# Exploring a minibinder for an HPr family phosphocarrier protein

The target, an HPr family phosphocarrier protein: MRFILDERRFGLVSFPRPKGRTRIPLEPLQGALEATLGVRFEIKRERLFGPKILSFMYMGERVKLRLQDSGDAQIDLGAVDDDVREIILEHIRQSHDFEAL

The starting minibinder: MSEEERRAAAEIRRRLERLKRKPRPSEGDFRELFELSAGILRRGRSPRKTLKRLFLQAEYLILRAPPSSRYKARFQRLSAEVNRRM

Predicted complex (target, then binder):
């Protein structure tokens, strides 16, 4: 499955839900990101009784994947080291699983 | 960081600086870049801050190689190993 890559906001990478779906298929998206970046997602709660958070570690930086109310998914790279952010973006841009909006 | 690791990092830094100045690196340059990066992994179980920075620079250079380069996929395996060690 090929995902749309939306980079129009600095430091935010969005993956819009496909036409005809109420939300993005998270498991395939996680798989595409894992294969693209060579990472494994973890599921954890940041707070007792808080929502489950999907995240991975890349070069010592934690990156979270969030499902938005719109059904899109998003990763926020704004707080990540500039060099690590650029490497993550370049991997995604070059992957056959993603197509620029 | 041991004396051997310090000397290796300095040599790697010098070679990366040379490659960064080339506007159109050859396939031989990408081979050198892969070998330098593999050397980073061989010298330690986990990259230290200095070696992490050098590896990120090498990775950024190899990502700009043409899709036909024989070293992009091989480099992806190295990158995954570095991530596991972090």
């Amino acid at each position: 499955m090929r995902f749309i890559l939306d980079e129009r906001r600095f430091g935010l990478v969005s993956f819009p839900r496909p036409k005809g779906r109420t939300r993005i298929p998270l498991e395939p998206l996680q798989g595409a990101l894992e294969a693209t970046l060579g990472v494994r997602f973890e599921i954890k709660r940041e707070r007792l009784f808080g929502p489950k958070i999907l995240s991975f570690m890349y070069m010592g930086e934690r990156v979270k994947l969030r499902l938005q109310d719109s059904g899109d998914a998003q990763i926020d790279l704004g707080a990540v080291d500039d060099d690590v952010r650029e490497i993550i973006l370049e991997h995604i841009r070059q992957s056959h699983d993603f197509e620029a909006l | 960081m041991s004396e051997e690791e310090r000397r290796a990092a300095a040599e790697i830094r010098r070679r990366l600086e040379r490659l960064k100045r080339k506007p159109r690196p050859s396939e031989g340059d990408f081979r050198e870049l892969f070998e330098l990066s593999a050397g980073i992994l061989r010298r330690g179980r986990s990259p230290r801050k200095t070696l992490k920075r050098l590896f990120l620079q090498a990775e950024y250079l190899i990502l700009r190689a043409p899709p036909s380069s024989r070293y992009k996929a091989r480099f992806q395996r190295l990158s995954a190993e570095v991530n596991r060690r972090m």

All structures and binding effects described here are computed, not measured.

## What does N83→R do?

This replacement is predicted to destabilize the complex. In binder helix 4, N83 rests against target Y58 and hydrogen-bonds to the backbone of target M59. Arginine may be too long to do the same. The starting sequence remains the working design.

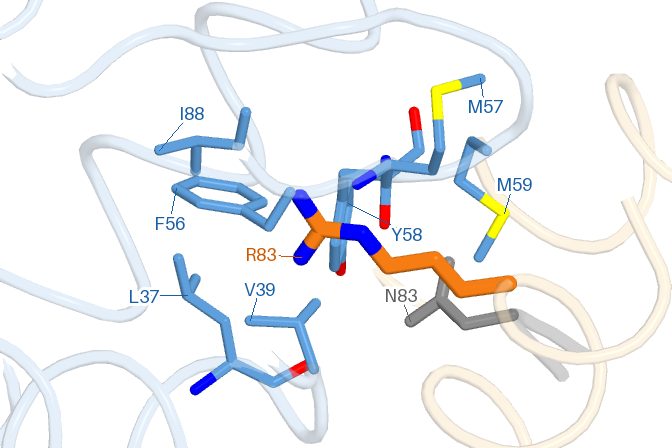
N83→R overlaid on the earlier pose, with the old side chain gray, the new one orange, and target residues, including Y58 and M59, blue. In every panel, a dashed line is a polar contact in that particular model; some don't hold up in repeat predictions, and the text doesn't count them.

## Does A80→I make a difference?

Predicted stability stays about the same. Alanine in binder helix 4 only grazes target G38, while the larger isoleucine settles against it. That contact apparently adds little, so A80 stays.

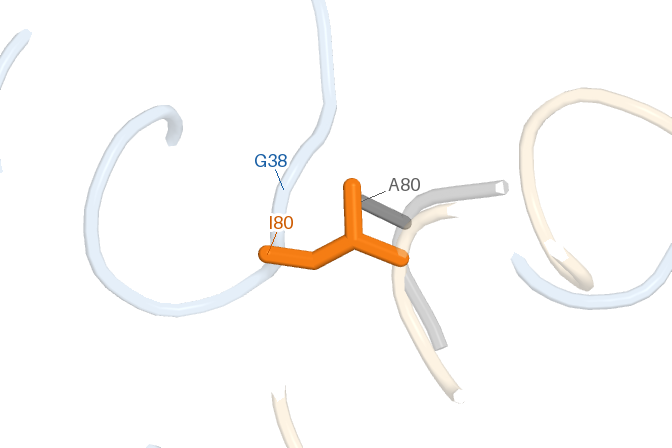
A80→I beside target G38.

## How does K52→Y fare?

The variant is predicted to destabilize the complex severely and is dropped. K52, in binder helix 3, lies against target M59 and hydrogen-bonds to its backbone. Tyrosine yields no reliable binding pose, perhaps because its rigid ring cannot follow lysine's flexible path in this arrangement.

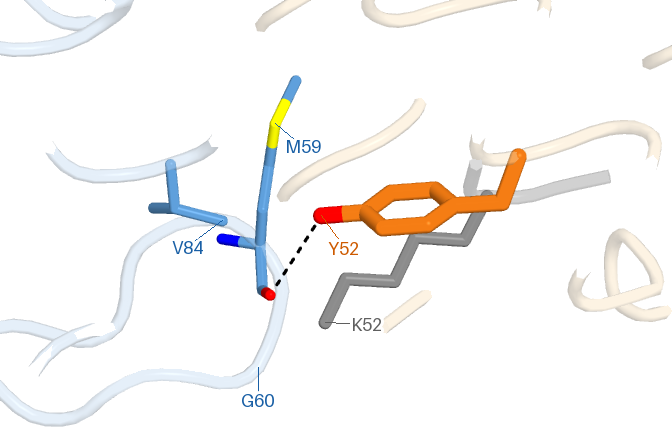
K52→Y near target M59, G60 and V84.

## What happens with L56→F?

Strong destabilization of the complex is predicted, so leucine stays. L56, also in binder helix 3, makes a nonpolar contact with target M59. Phenylalanine is hydrophobic too, which suggests that size or shape is the problem.

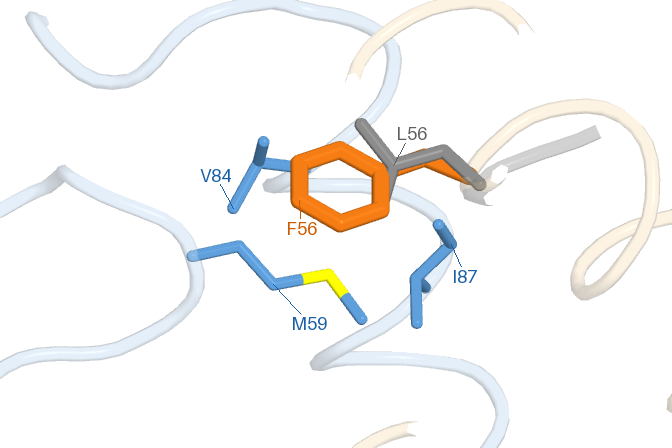
L56→F with target M59, V84 and I87.

## What comes of R53→K?

The predicted stability of the complex is essentially unchanged. Arginine in binder helix 3 hardly reaches target D83, whereas lysine touches it and forms a salt bridge, a pairing of opposite charges. The cost of shedding water may offset that attraction. The working design keeps R53.

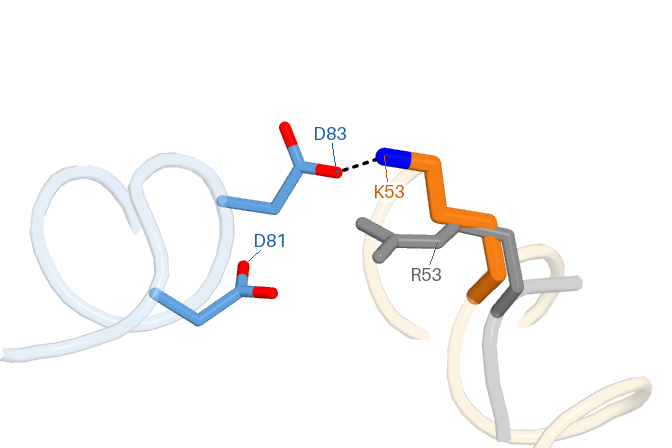
R53→K near target D81 and D83.

## What is the effect of L63→A?

It is predicted to destabilize the complex greatly and is set aside. From binder helix 3, L63 nestles against target I87, E90 and H91, while its backbone hydrogen-bonds to target Q94. Alanine is probably too small to cover this patch of helix.

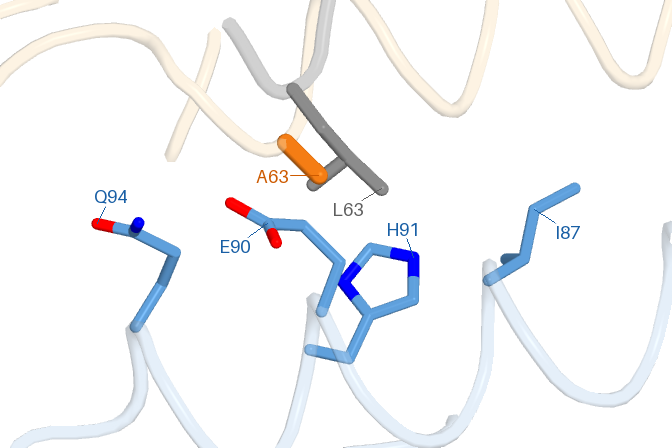
L63→A facing target I87, E90, H91 and Q94.

## What do T50→V + F55→Y do together?

The pair is predicted to stabilize the complex, and this variant becomes the working design. Both sit in binder helix 3. Position 50 has no lasting target contact before or after, and Y55 only brushes target M59, which F55 lay against.

The wider change is a shift in pose. Binder K20, L56 and R64 gain contacts with target E86, I87 and E90, respectively. Meanwhile, binder K52 lets go of target M59, and binder E59 loses its hydrogen bond to target Y58. Closer engagement with the target helix may explain the gain, but neither replacement can be credited alone.

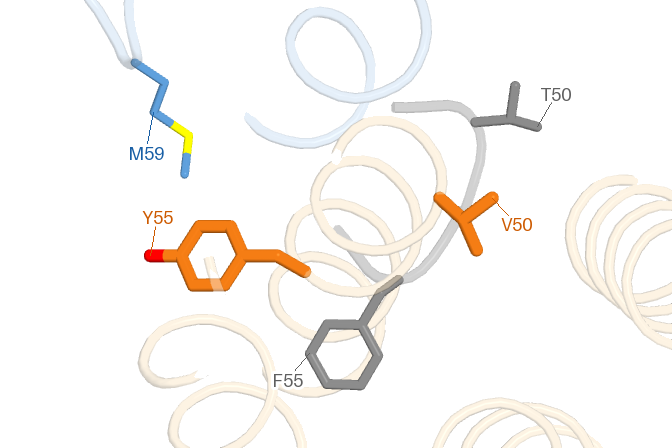
T50→V + F55→Y with target M59, the earlier binder overlaid on the variant's pose.

## How does the complex respond to L63→Y?

A large destabilization is predicted. In the shifted pose, binder L63 still meets target I87, E90 and H91. With both small alanine and bulky tyrosine faring badly, the site seems to suit leucine's size and shape, and L63 stays.

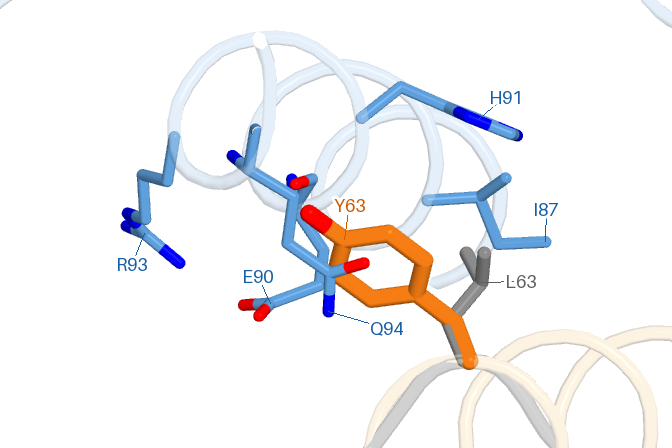
L63→Y overlaid on the earlier pose, near target I87, E90, H91 and Q94.

## What about R13→Y?

This variant is predicted to destabilize the complex sharply and is discarded. R13, in binder helix 1, forms a salt bridge with target D83. Neutral tyrosine cannot supply that charge, a likely reason for the loss.

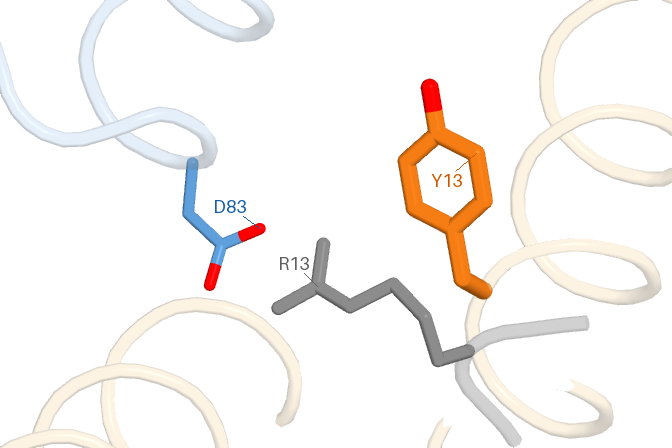
R13→Y beside target D83.

## Does A58→I matter?

Yes, it is predicted to destabilize the complex heavily, so alanine remains. A58 in binder helix 3 has no persistent target contact, leaving the result unexplained by the interface. A larger, branched side chain might disturb the binder's own fold.

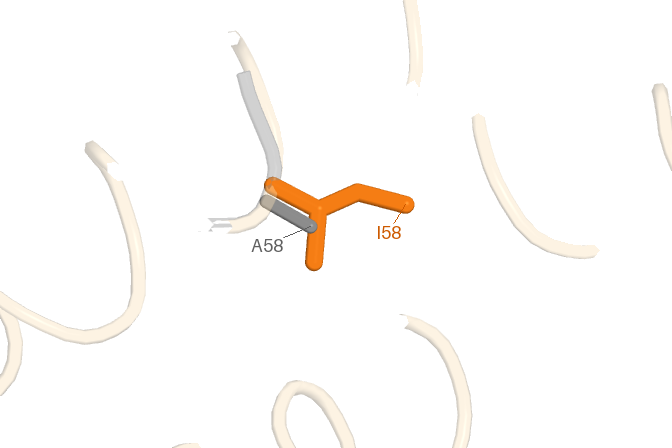
A58→I overlaid on the earlier pose, with no target residue close enough to show.

## How do R53→L + L63→A play out?

Together they are predicted to destabilize the complex severely, and neither is kept. In the working design, binder R53 forms a salt bridge with target D83. The variant removes that charge and trims the leucine lying against target I87, E90 and H91. Either loss could contribute.

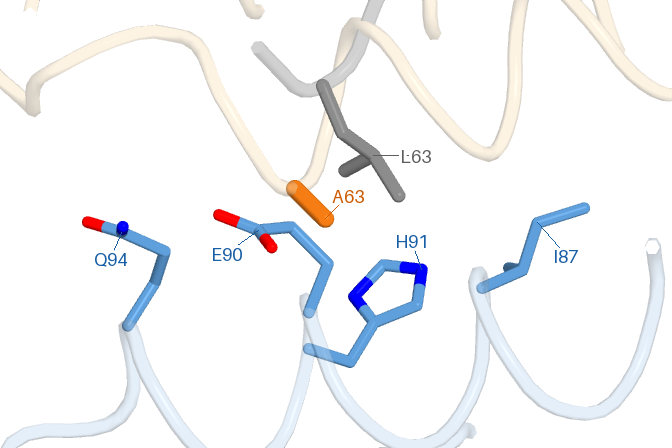
The pair's L63→A replacement, with target I87, E90, H91 and Q94.

## What does R53→M change?

The prediction is a strongly destabilized complex. Methionine is long and flexible like binder R53, but has no charge to pair with target D83. Since lysine is tolerated in the starting design, positive charge looks like the important feature. Arginine stays.

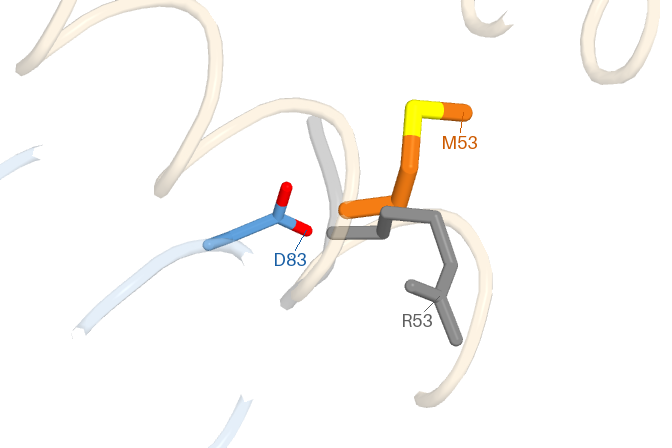
R53→M overlaid on the earlier pose, beside target D83.

## Where do Y55→W + L63→Q lead?

This combination is predicted to destabilize the complex greatly and is not carried forward. Tryptophan enlarges a binder residue that only skims target M59, while glutamine puts a polar group where leucine meets target I87, E90 and H91. The other position 63 variants cast suspicion on glutamine, but the two effects cannot be separated.

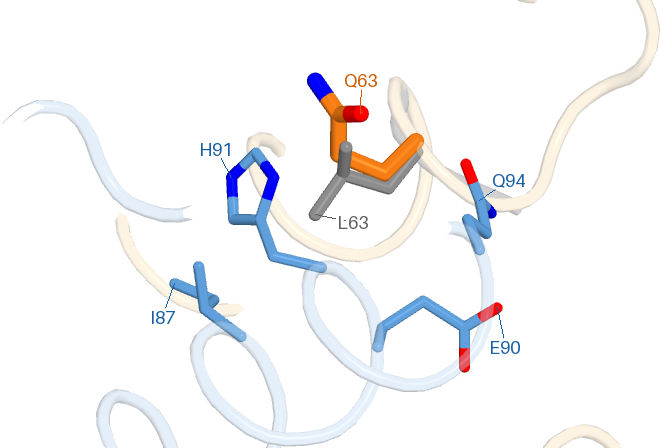
The pair's L63→Q replacement overlaid on the earlier pose, with target I87, E90, H91 and Q94.

## How does R13→N compare?

Asparagine is predicted to destabilize the complex by a wide margin, so binder R13 stays. Although polar, asparagine lacks the reach and charge behind the salt bridge to target D83. Two very different neutral replacements now point to the value of that pairing.

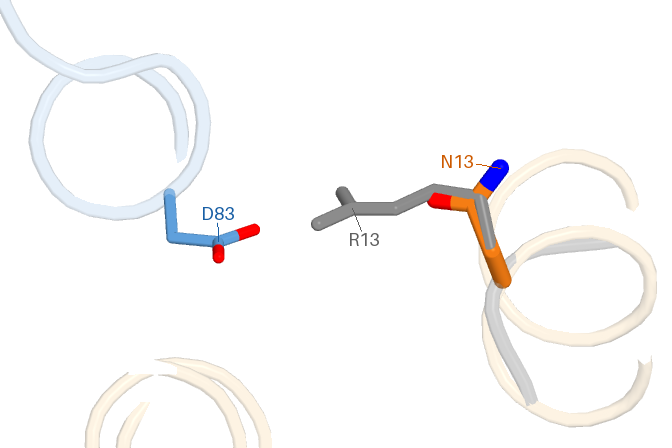
R13→N overlaid on the earlier pose, near target D83.

## What does K52→Y do in this working design?

Here it is predicted to stabilize the complex greatly, and the variant becomes the working design. After the pose shift, binder K52 has no lasting target contact. Tyrosine restores a hydrogen bond to the backbone of target M59.

The same replacement is strongly unfavorable in the starting design. A plausible reading is that there it displaces a useful lysine, while here it replaces an idle one and has room for its ring.

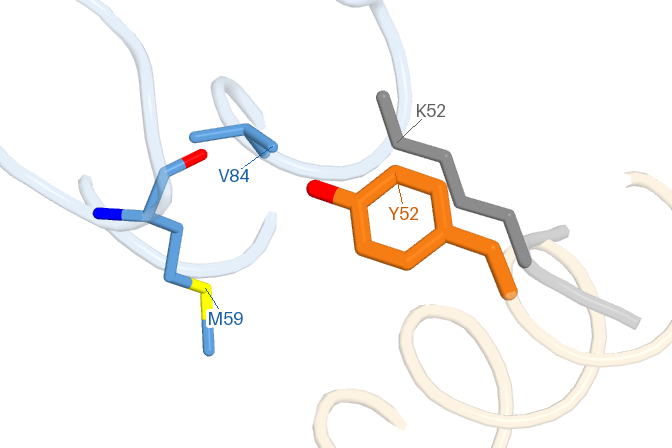
K52→Y with target M59 and V84.

## What follows from K20→F + R64→A?

Major destabilization of the complex is predicted, and both replacements are dropped. K20 in binder helix 1 and R64 in binder helix 3 lie against target E86 and E90, respectively, each forming a salt bridge. The variant removes both charges at once, so their shares of the loss are unknown.

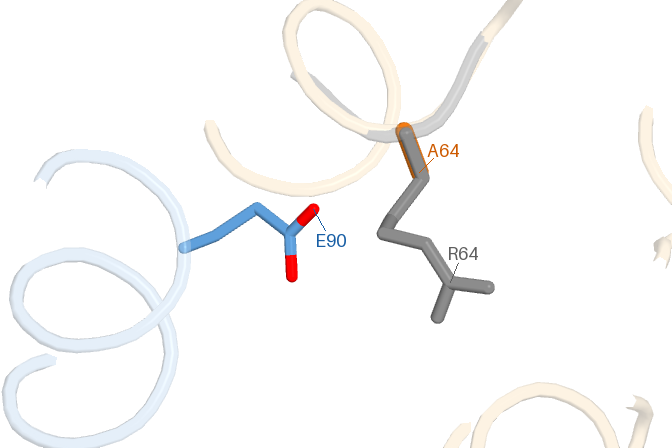
The pair's R64→A replacement overlaid on the earlier pose, beside target E90.

## Does Y55→M change anything?

It is predicted to destabilize the complex strongly, so tyrosine stays. Binder Y55 has only a glancing contact with target M59, too little to explain the result. Its ring may help support the binder's shape or the shifted pose.

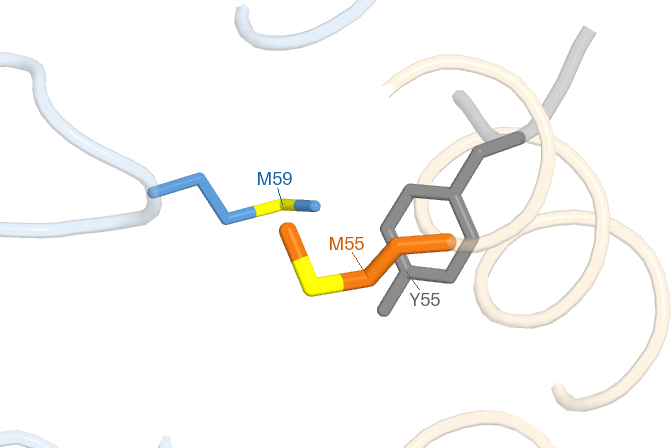
Y55→M near target M59.

## How does K20→A turn out?

This replacement is predicted to destabilize the complex sharply and is not kept. Alanine has neither the long chain that binder K20 rests against target E86 nor the charge for their salt bridge. K20 thus appears important even with binder R64 intact.

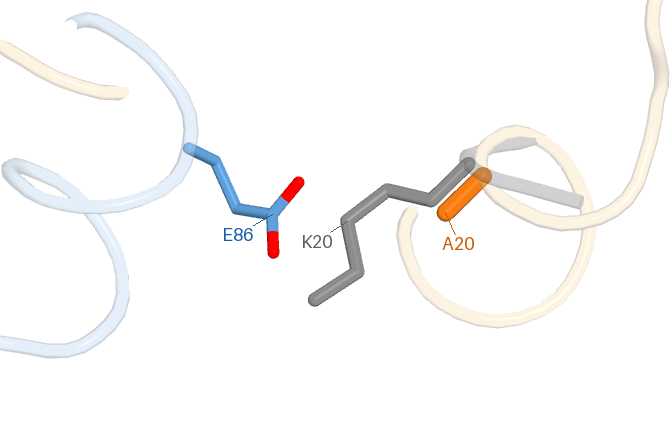
K20→A overlaid on the earlier pose, beside target E86.

## The design with T50→V + K52→Y + F55→Y

The best design overall carries these three replacements and is predicted to form a far more stable complex than the starting design, with a confidently modelled interface.

Its sequence: MSEEERRAAAEIRRRLERLKRKPRPSEGDFRELFELSAGILRRGRSPRKVLYRLYLQAEYLILRAPPSSRYKARFQRLSAEVNRRM

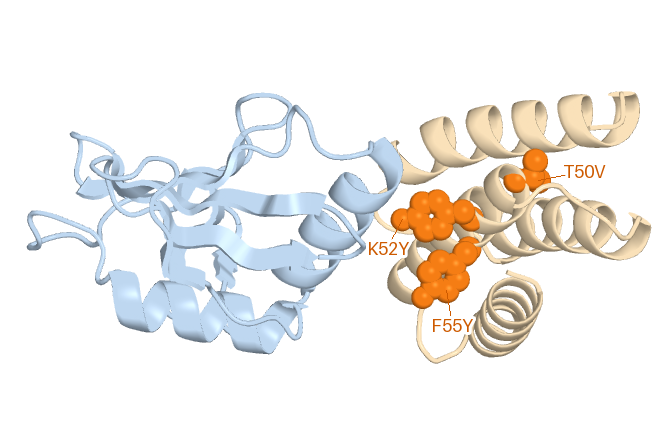
The whole final complex, with the target pale blue, the binder pale orange, and side chains that differ from the start as orange spheres.

## What does this target want from a binder?

The predictions favor long, positively charged side chains facing the acidic residues in and beside the target helix. Binder R13 pairs with target D83, binder R53 with target D81 and D83, binder K20 with target E86, and binder R64 with target E90, although R64 is never tested alone.

They also favor medium-sized hydrophobic side chains along that helix. Binder L56 covers target D83, V84 and I87, and binder L63 covers target I87, E90 and H91 while its backbone bonds to target Q94. Binder Y60 adds a contact with target E86. Tyrosine at binder position 52 reaches the backbone of target M59, but is favored only in the design carrying V50 and Y55.

On the binder, the predictions argue against neutralizing positions 13, 20 or 53, shrinking or enlarging L63, and swapping Y55 for methionine. They also disfavor the bulkier replacements tried at A58 and, in the starting design, at L56 and N83. Once the pose shifts, though, a previously unfavorable replacement can deserve another look.